# A minibinder against the helical face of a Cryobacterium monooxygenase

The binder covered a mostly helical surface of the antibiotic biosynthesis monooxygenase from Cryobacterium, where exposed leucine, alanine and valine side chains lay among acidic and basic ones.

Target sequence: MTTPLESAFVVIAQIRVCEAKRERFLTHILKLAERSLADETGCLQYDVIELDRGTQLFGVYEVYRDAAAYDSHQASLHFDAWKVVAEVVIEENGLDVQTGRRVPQSPAERTRPSHPLD

Starting minibinder, 63 residues: RPLTVDEQTEQIGELAARLFLEEGGYTEDEALARPRDAYRILGSMKHFPAFETHFRAAWRRLA

All structures described here were computed, and the effect of each mutation was inferred from a model's assessment of the interface, not measured.

At the start, the binder's first helix lay along a hydrophobic strip formed by target Leu77, Ala81, Val84, Val85 and Val88, ending in salt bridges to target Lys21 and Arg24. Its second helix reached target Lys83, Glu87 and Leu95, and the following loop met target Ala75, Leu77 and Asp80. Each mutant was made from the best design so far and compared with it.

## The valine patch and the second helix beside it

The first mutant changed binder leucine 19 to valine, at a position that rested against target Arg24, Val84, Val85 and Val88. It was predicted to bind far worse. Val19 reached only Val84 and Val88, the binder shifted, and its loop lost contacts with target Asp80. Leucine's extra length probably let it span a patch that valine could only partly cover.

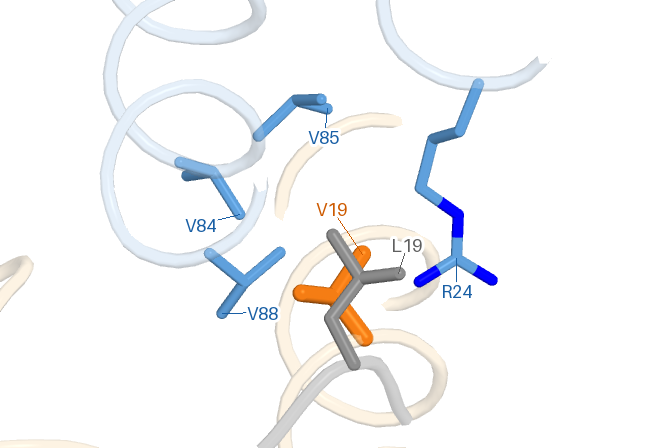
Binder leucine 19 to valine, with the old side chain in gray, the new one in orange, and target Arg24, Val84, Val85 and Val88 in blue. Each close-up shows one of several predicted models, with close polar atoms joined by dashes; the discussion ignores those that don't recur across predictions.

Mutating binder arginine 40 to glutamate reversed the charge of a second-helix residue that only grazed target Glu87. The result was a poorer predicted binder. Glu40 found no lasting partner, and in a shifted pose binder Ser44 took over from Met45 and Lys46 at target Asp80. A negative charge may have been unwelcome so near the acidic Glu87.

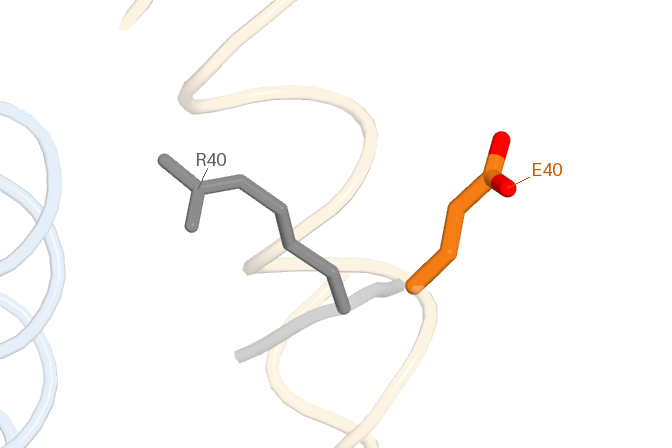
Binder arginine 40 to glutamate, with no target residue near enough to draw.

Binder alanine 16 to tyrosine was paired with leucine 42 to arginine. Ala16 sat against target Val84, while Leu42, in the loop, brushed target Lys83. By the model, this mutant was much less likely to bind. It could not be placed reliably on the target. A tyrosine ring may have crowded Val84, though its effect could not be separated from the arginine's.

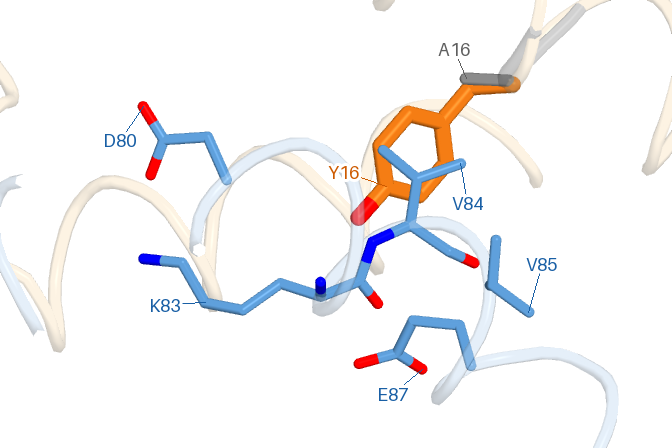
Binder alanine 16 to tyrosine, beside target Asp80, Lys83, Val84, Val85 and Glu87.

Binder arginine 40 to asparagine put a short, neutral side chain where the arginine had skimmed target Glu87. Predicted binding was about the same, and the mutation was not kept. Asn40 made no steady contact, but binder Arg36 formed a salt bridge with Glu87. The arginine at position 40 thus seemed dispensable, suggesting that glutamate had suffered for its own charge.

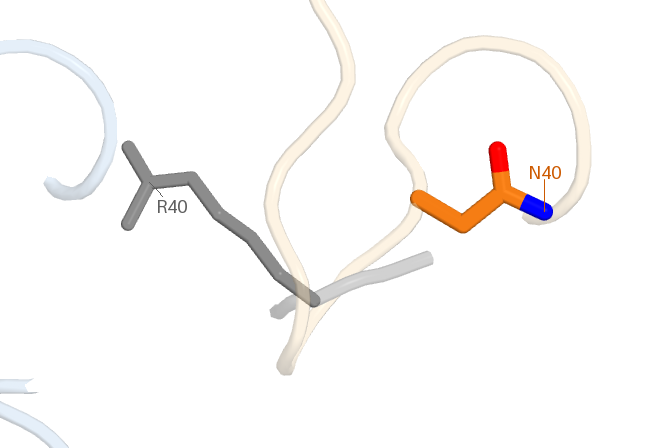
Binder arginine 40 to asparagine, with no target residue within drawing range.

The next mutant combined binder leucine 42 to histidine with phenylalanine 51 to tryptophan, in the third helix. The old residues lay just within reach of target Lys83 and Val84, respectively. The model found binding about as likely as before. Both new rings settled against those partners, but the pose moved and binder Ile12 and Lys46 lost contacts with target Asp80, perhaps cancelling the gain.

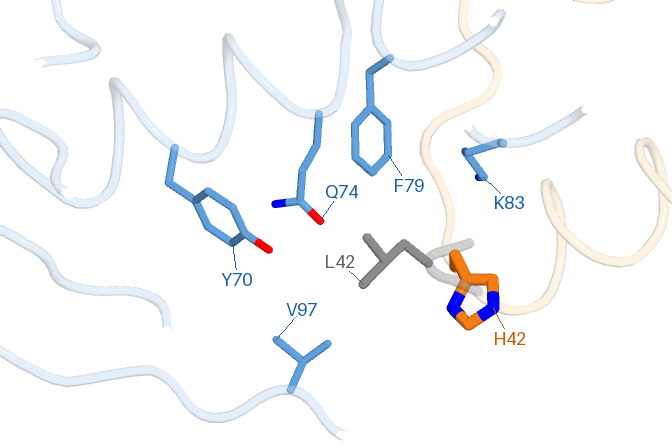
Binder leucine 42 to histidine, among target Tyr70, Gln74, Phe79, Lys83 and Val97.

## The first helix along the hydrophobic strip

Binder isoleucine 12 to alanine trimmed a side chain that lay across target Leu77, Asp80 and Ala81. This was predicted to destabilize the complex greatly. No dependable pose emerged. Isoleucine probably anchored this part of the helix by burying nonpolar surface that a lone methyl group could not reach.

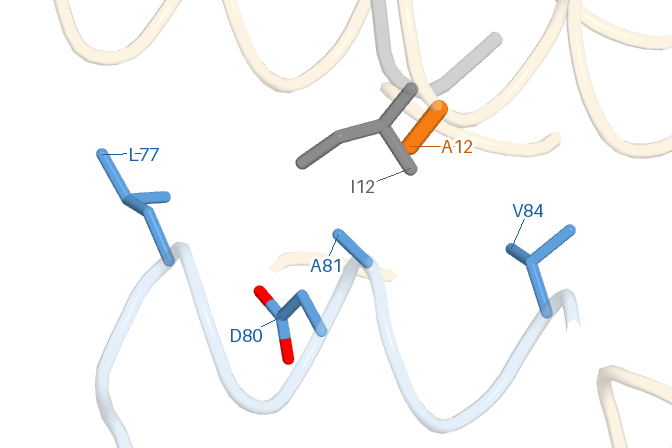
Binder isoleucine 12 to alanine, facing target Leu77, Asp80, Ala81 and Val84.

Binder alanine 16 to isoleucine came together with glutamate 23 to arginine. Ala16 touched target Val84, and Glu23 formed a salt bridge with target Lys21 while leaning on target Val88. The pair made a far poorer predicted binder, with no clear position on the target. Arginine would be expected to repel Lys21, but the added bulk at position 16 could also have been responsible.

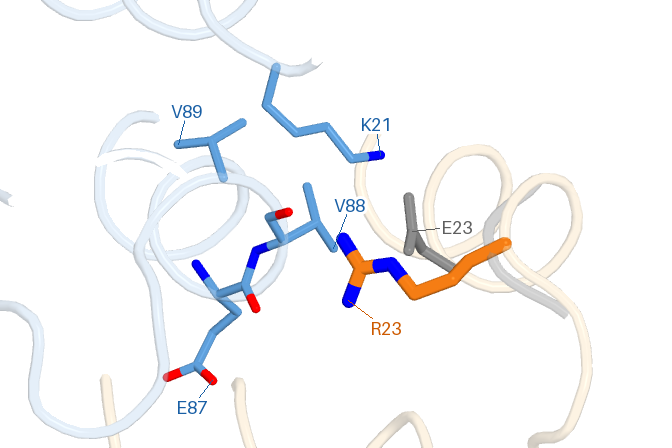
Binder glutamate 23 to arginine, near target Lys21, Glu87, Val88 and Val89.

Another mutant joined binder isoleucine 12 to methionine with phenylalanine 20 to tryptophan. Ile12 covered target Leu77, Asp80 and Ala81, and Phe20 lay against target Glu87 and Val88. Binding was predicted to be far worse, and the binder's placement became uncertain. Both replacements were still hydrophobic, so shape or size probably mattered at one or both positions.

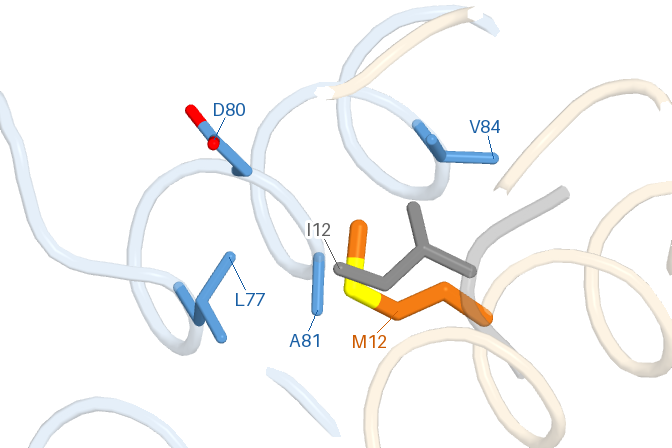
Binder isoleucine 12 to methionine, facing target Leu77, Asp80, Ala81 and Val84.

Binder alanine 16 to isoleucine was then made alone, again opposite target Val84. It was predicted to bind far worse. Ile16 still touched Val84, but the binder moved, separating its Val5 from target Leu77, Ile12 from target Asp80 and Phe20 from target Glu87. A small residue here apparently let the helix sit close. Since isoleucine sufficed for a large loss, the cost of binder Arg23 remained unknown.

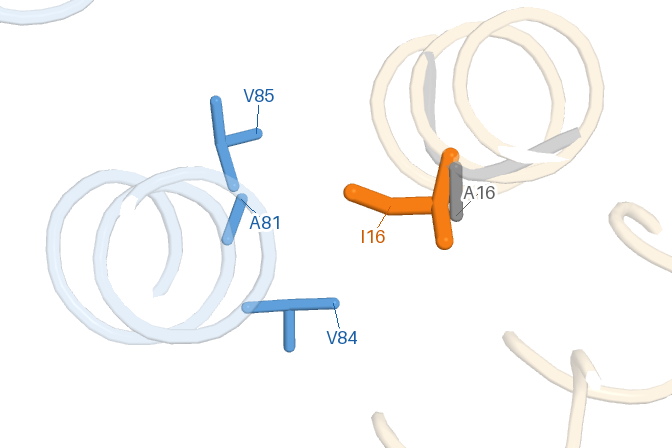
Binder alanine 16 to isoleucine, opposite target Ala81, Val84 and Val85.

## Target Glu87 and Leu77, at opposite ends of the strip

Binder arginine 34 to tyrosine was combined with arginine 40 to methionine. Arg34 lay along target Glu87, forming a salt bridge to its side chain and a hydrogen bond to its backbone, whereas Arg40 hardly reached it. The mutant was less likely to bind, by the model. Tyr34 kept the packing but neither polar link, and Met40 had no regular partner. Losing the salt bridge was a plausible cause, though neither mutation was tested alone.

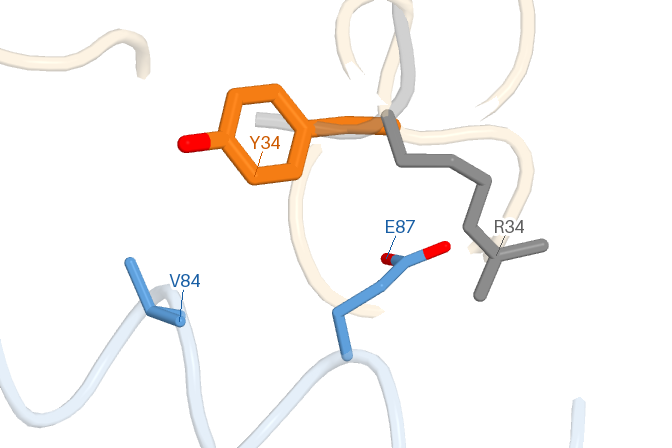
Binder arginine 34 to tyrosine, beside target Val84 and Glu87.

Next came binder phenylalanine 20 to arginine with arginine 40 to histidine. The phenylalanine rested on target Glu87 and Val88, with Arg40 at the fringe of Glu87. Predicted binding hardly changed. Arg20 gave up Val88 and formed a salt bridge with Glu87, while His40 made no lasting contact. The new charge pair may have offset the lost nonpolar contact.

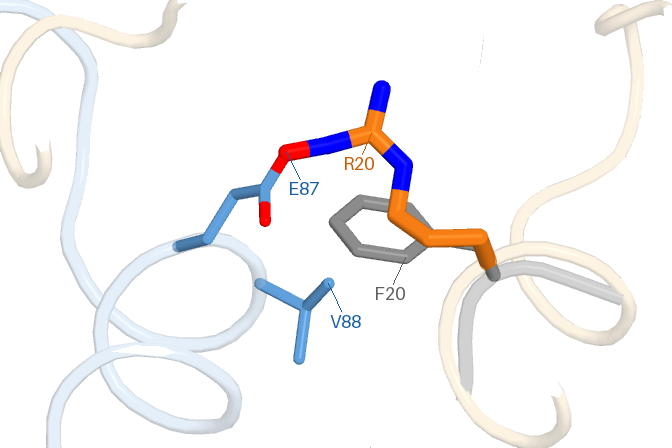
Binder phenylalanine 20 to arginine, next to target Glu87 and Val88.

Binder valine 5 to proline altered a residue near the start of the first helix that touched target Leu77. This mutant was predicted to bind far better and became the best design so far. Pro5 still touched Leu77, but the pose shifted, bringing binder Ile12 and Pro35 onto target Val84 and binder Ala38 onto target Glu87. Binder Phe20 left Glu87, and Met45 and Lys46 lost their contacts with target Asp80. Proline often suits the first turn of a helix, and it may have helped by changing how the helix was seated.

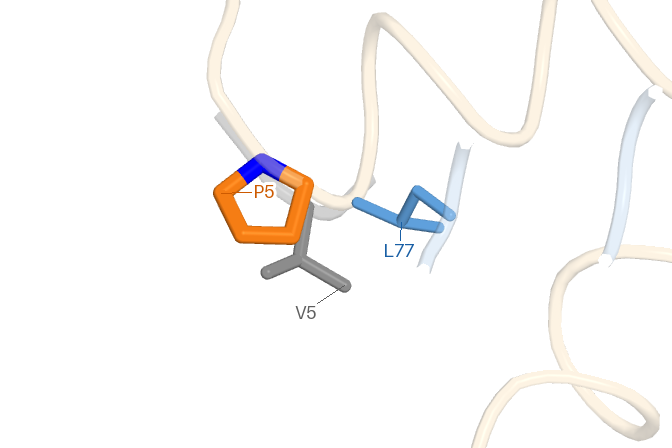
Binder valine 5 to proline, against target Leu77.

## The second helix and the loop over target Asp80

With Pro5 carried forward, binder tyrosine 39 to phenylalanine removed the hydroxyl from a ring that now lay on target Asp80 and Lys83. The mutation was predicted to destabilize the complex severely. Phe39 kept both contacts, but binder Pro5 parted from target Leu77 and binder Leu42 lost a backbone hydrogen bond to Lys83. The hydroxyl may have suited these charged neighbors, although the ring's own contacts did not explain so large a loss.

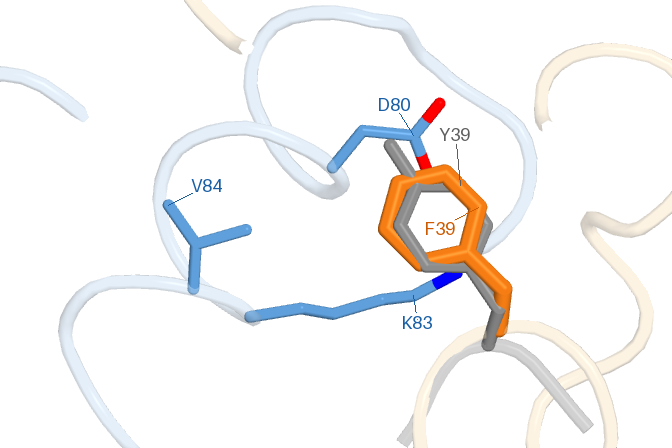
Binder tyrosine 39 to phenylalanine, by target Asp80, Lys83 and Val84.

Binder arginine 34 to asparagine was made with histidine 47 to valine. Arg34 held target Glu87 by both side chain and backbone, and His47, in the loop, rested on target Leu77. A far poorer predicted binder resulted. Neither new residue kept a steady contact, and as the binder shifted, its Pro5 left Leu77 and its Ile12 and Pro35 left target Val84. Both side chains were probably too short, but their shares of the loss were unclear.

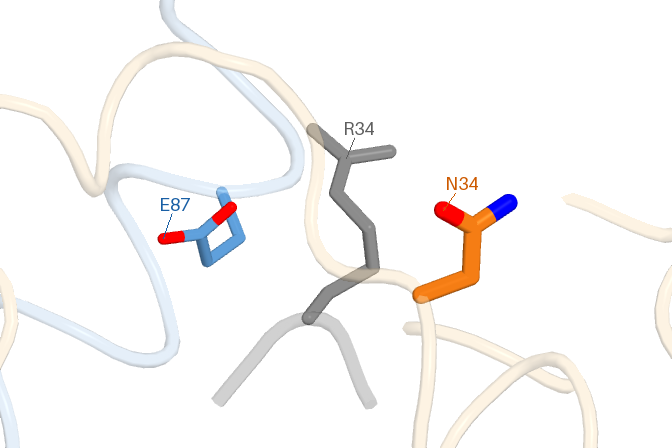
Binder arginine 34 to asparagine, near target Glu87.

Binder histidine 47 to leucine changed only that loop residue against target Leu77. The model judged binding much less likely and found no reliable pose. Leucine might have seemed a natural partner for another leucine, so the result suggested that histidine's flat shape or polarity mattered beside target Asp80.

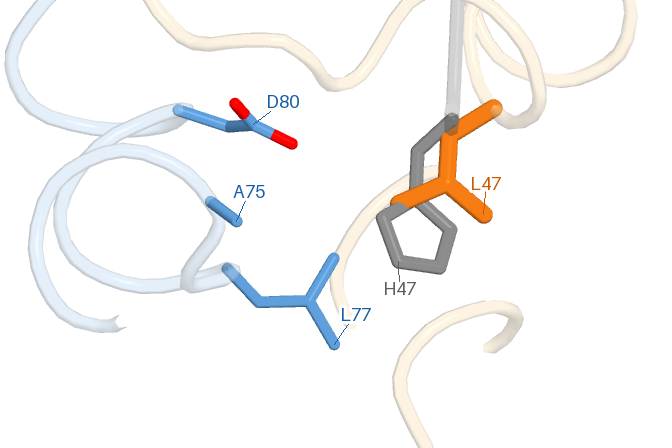
Binder histidine 47 to leucine, among target Ala75, Leu77 and Asp80.

## Around target Val84 and Glu87

Binder phenylalanine 20 to glutamine was paired with proline 35 to leucine. At this stage Phe20 touched target Val88, and Pro35, in the second helix, touched target Val84. The pair was predicted to stabilize the complex, and both mutations were carried forward. Gln20 formed a hydrogen bond to target Glu87, Leu35 stayed on Val84, and binder His47 gained a hydrogen bond to target Asp80. Some contacts went, including binder Pro5 on target Leu77 and binder Arg34's bond to the Glu87 backbone. A polar partner for Glu87, a larger nonpolar cover for Val84, or both could have supplied the gain.

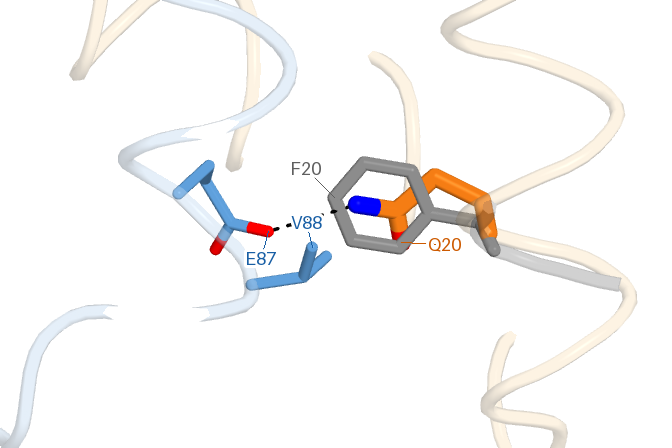
Binder phenylalanine 20 to glutamine, beside target Glu87 and Val88.

The following mutant changed binder leucine 35 to methionine and histidine 47 to glutamate. Leu35 sat on target Val84, while His47 touched target Leu77 and hydrogen-bonded to target Asp80. It was about equally likely to bind, by the model. Met35 reached both Val84 and target Glu87, and Glu47 kept Leu77 without the hydrogen bond. That bond therefore seemed dispensable, and position 47 might accept other polar residues, unless methionine had masked a cost.

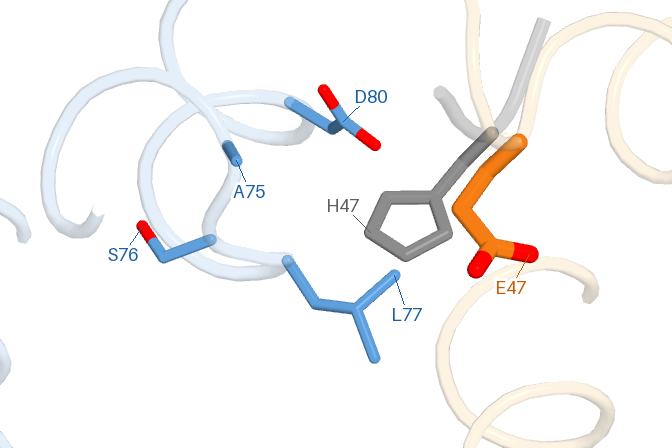
Binder histidine 47 to glutamate, near target Ala75, Ser76, Leu77 and Asp80.

Binder glutamine 20 to arginine placed a positive charge on a residue that hydrogen-bonded to target Glu87. The predicted stability of the complex stayed about level, and glutamine was retained. Arg20 formed a salt bridge with Glu87, bonded to the backbone of target Val84 and touched target Val88, which binder Glu23 no longer did. The cost of ordering and desolvating a long, charged side chain may have balanced these additions.

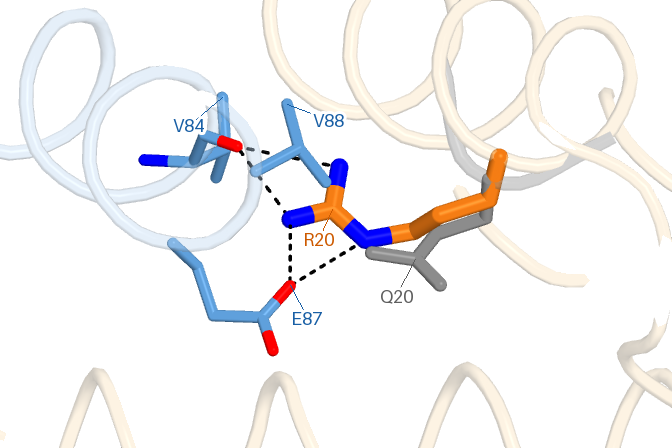
Binder glutamine 20 to arginine, alongside target Val84, Glu87 and Val88.

Binder arginine 34 to lysine exchanged one basic residue for another where the arginine lay against target Glu87 in a salt bridge. The mutant was predicted to bind about as well and was not kept. Lys34 preserved both the packing and the salt bridge, suggesting that a positive charge with enough reach was what mattered here.

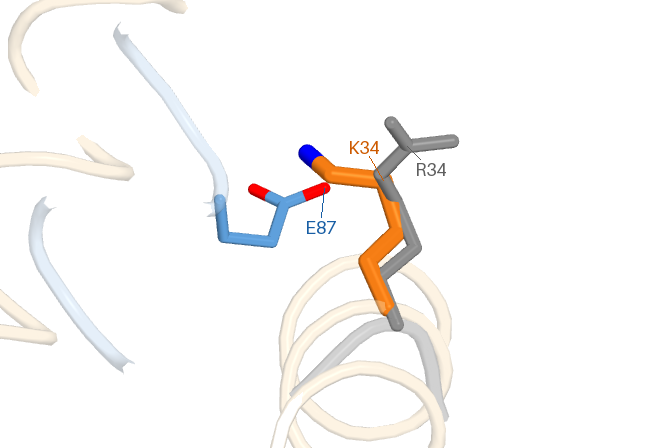
Binder arginine 34 to lysine, next to target Glu87.

## The interface as a whole

The best design overall carried valine 5 to proline, phenylalanine 20 to glutamine and proline 35 to leucine. It was predicted to bind far better than the starting design, and its interface was modelled with confidence.

Final minibinder: RPLTPDEQTEQIGELAARLQLEEGGYTEDEALARLRDAYRILGSMKHFPAFETHFRAAWRRLA

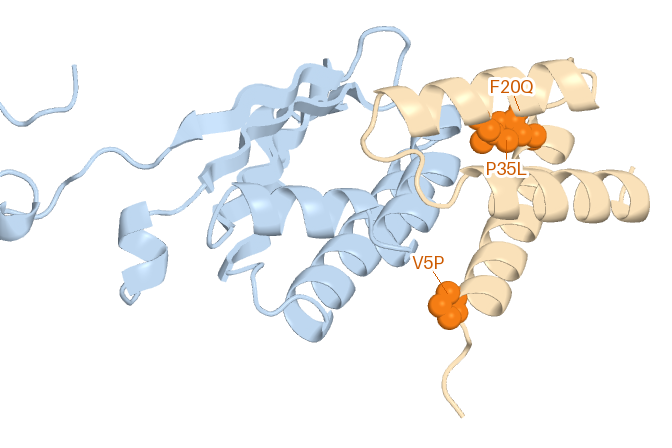
The final complex, with the target in pale blue, the binder in pale orange, and the mutated binder side chains Pro5, Gln20 and Leu35 as orange spheres.

The predictions favored a closely fitted nonpolar face over the target's strip from Leu77 to Val88: isoleucine at binder position 12, a small alanine at 16 and the reach of leucine at 19, with binder Leu15, Leu35 and Phe51 also surrounding target Val84. Proline at binder position 5 gave the only gain traceable to a single mutation, although its contact with target Leu77 was gone in the final design.

Around that core, the model preferred polar partners. Target Glu87 was served by arginine or lysine at binder position 34 and glutamine or arginine at 20. Binder Tyr39 and His47 lay by target Asp80, and binder Glu22 and Glu23 paired with target Arg24 and Lys21, though neither salt bridge was tested alone. The predictions argued against shortening binder residues 12 or 19, enlarging 16, removing the hydroxyl at 39, or placing glutamate at 40 or leucine at 47.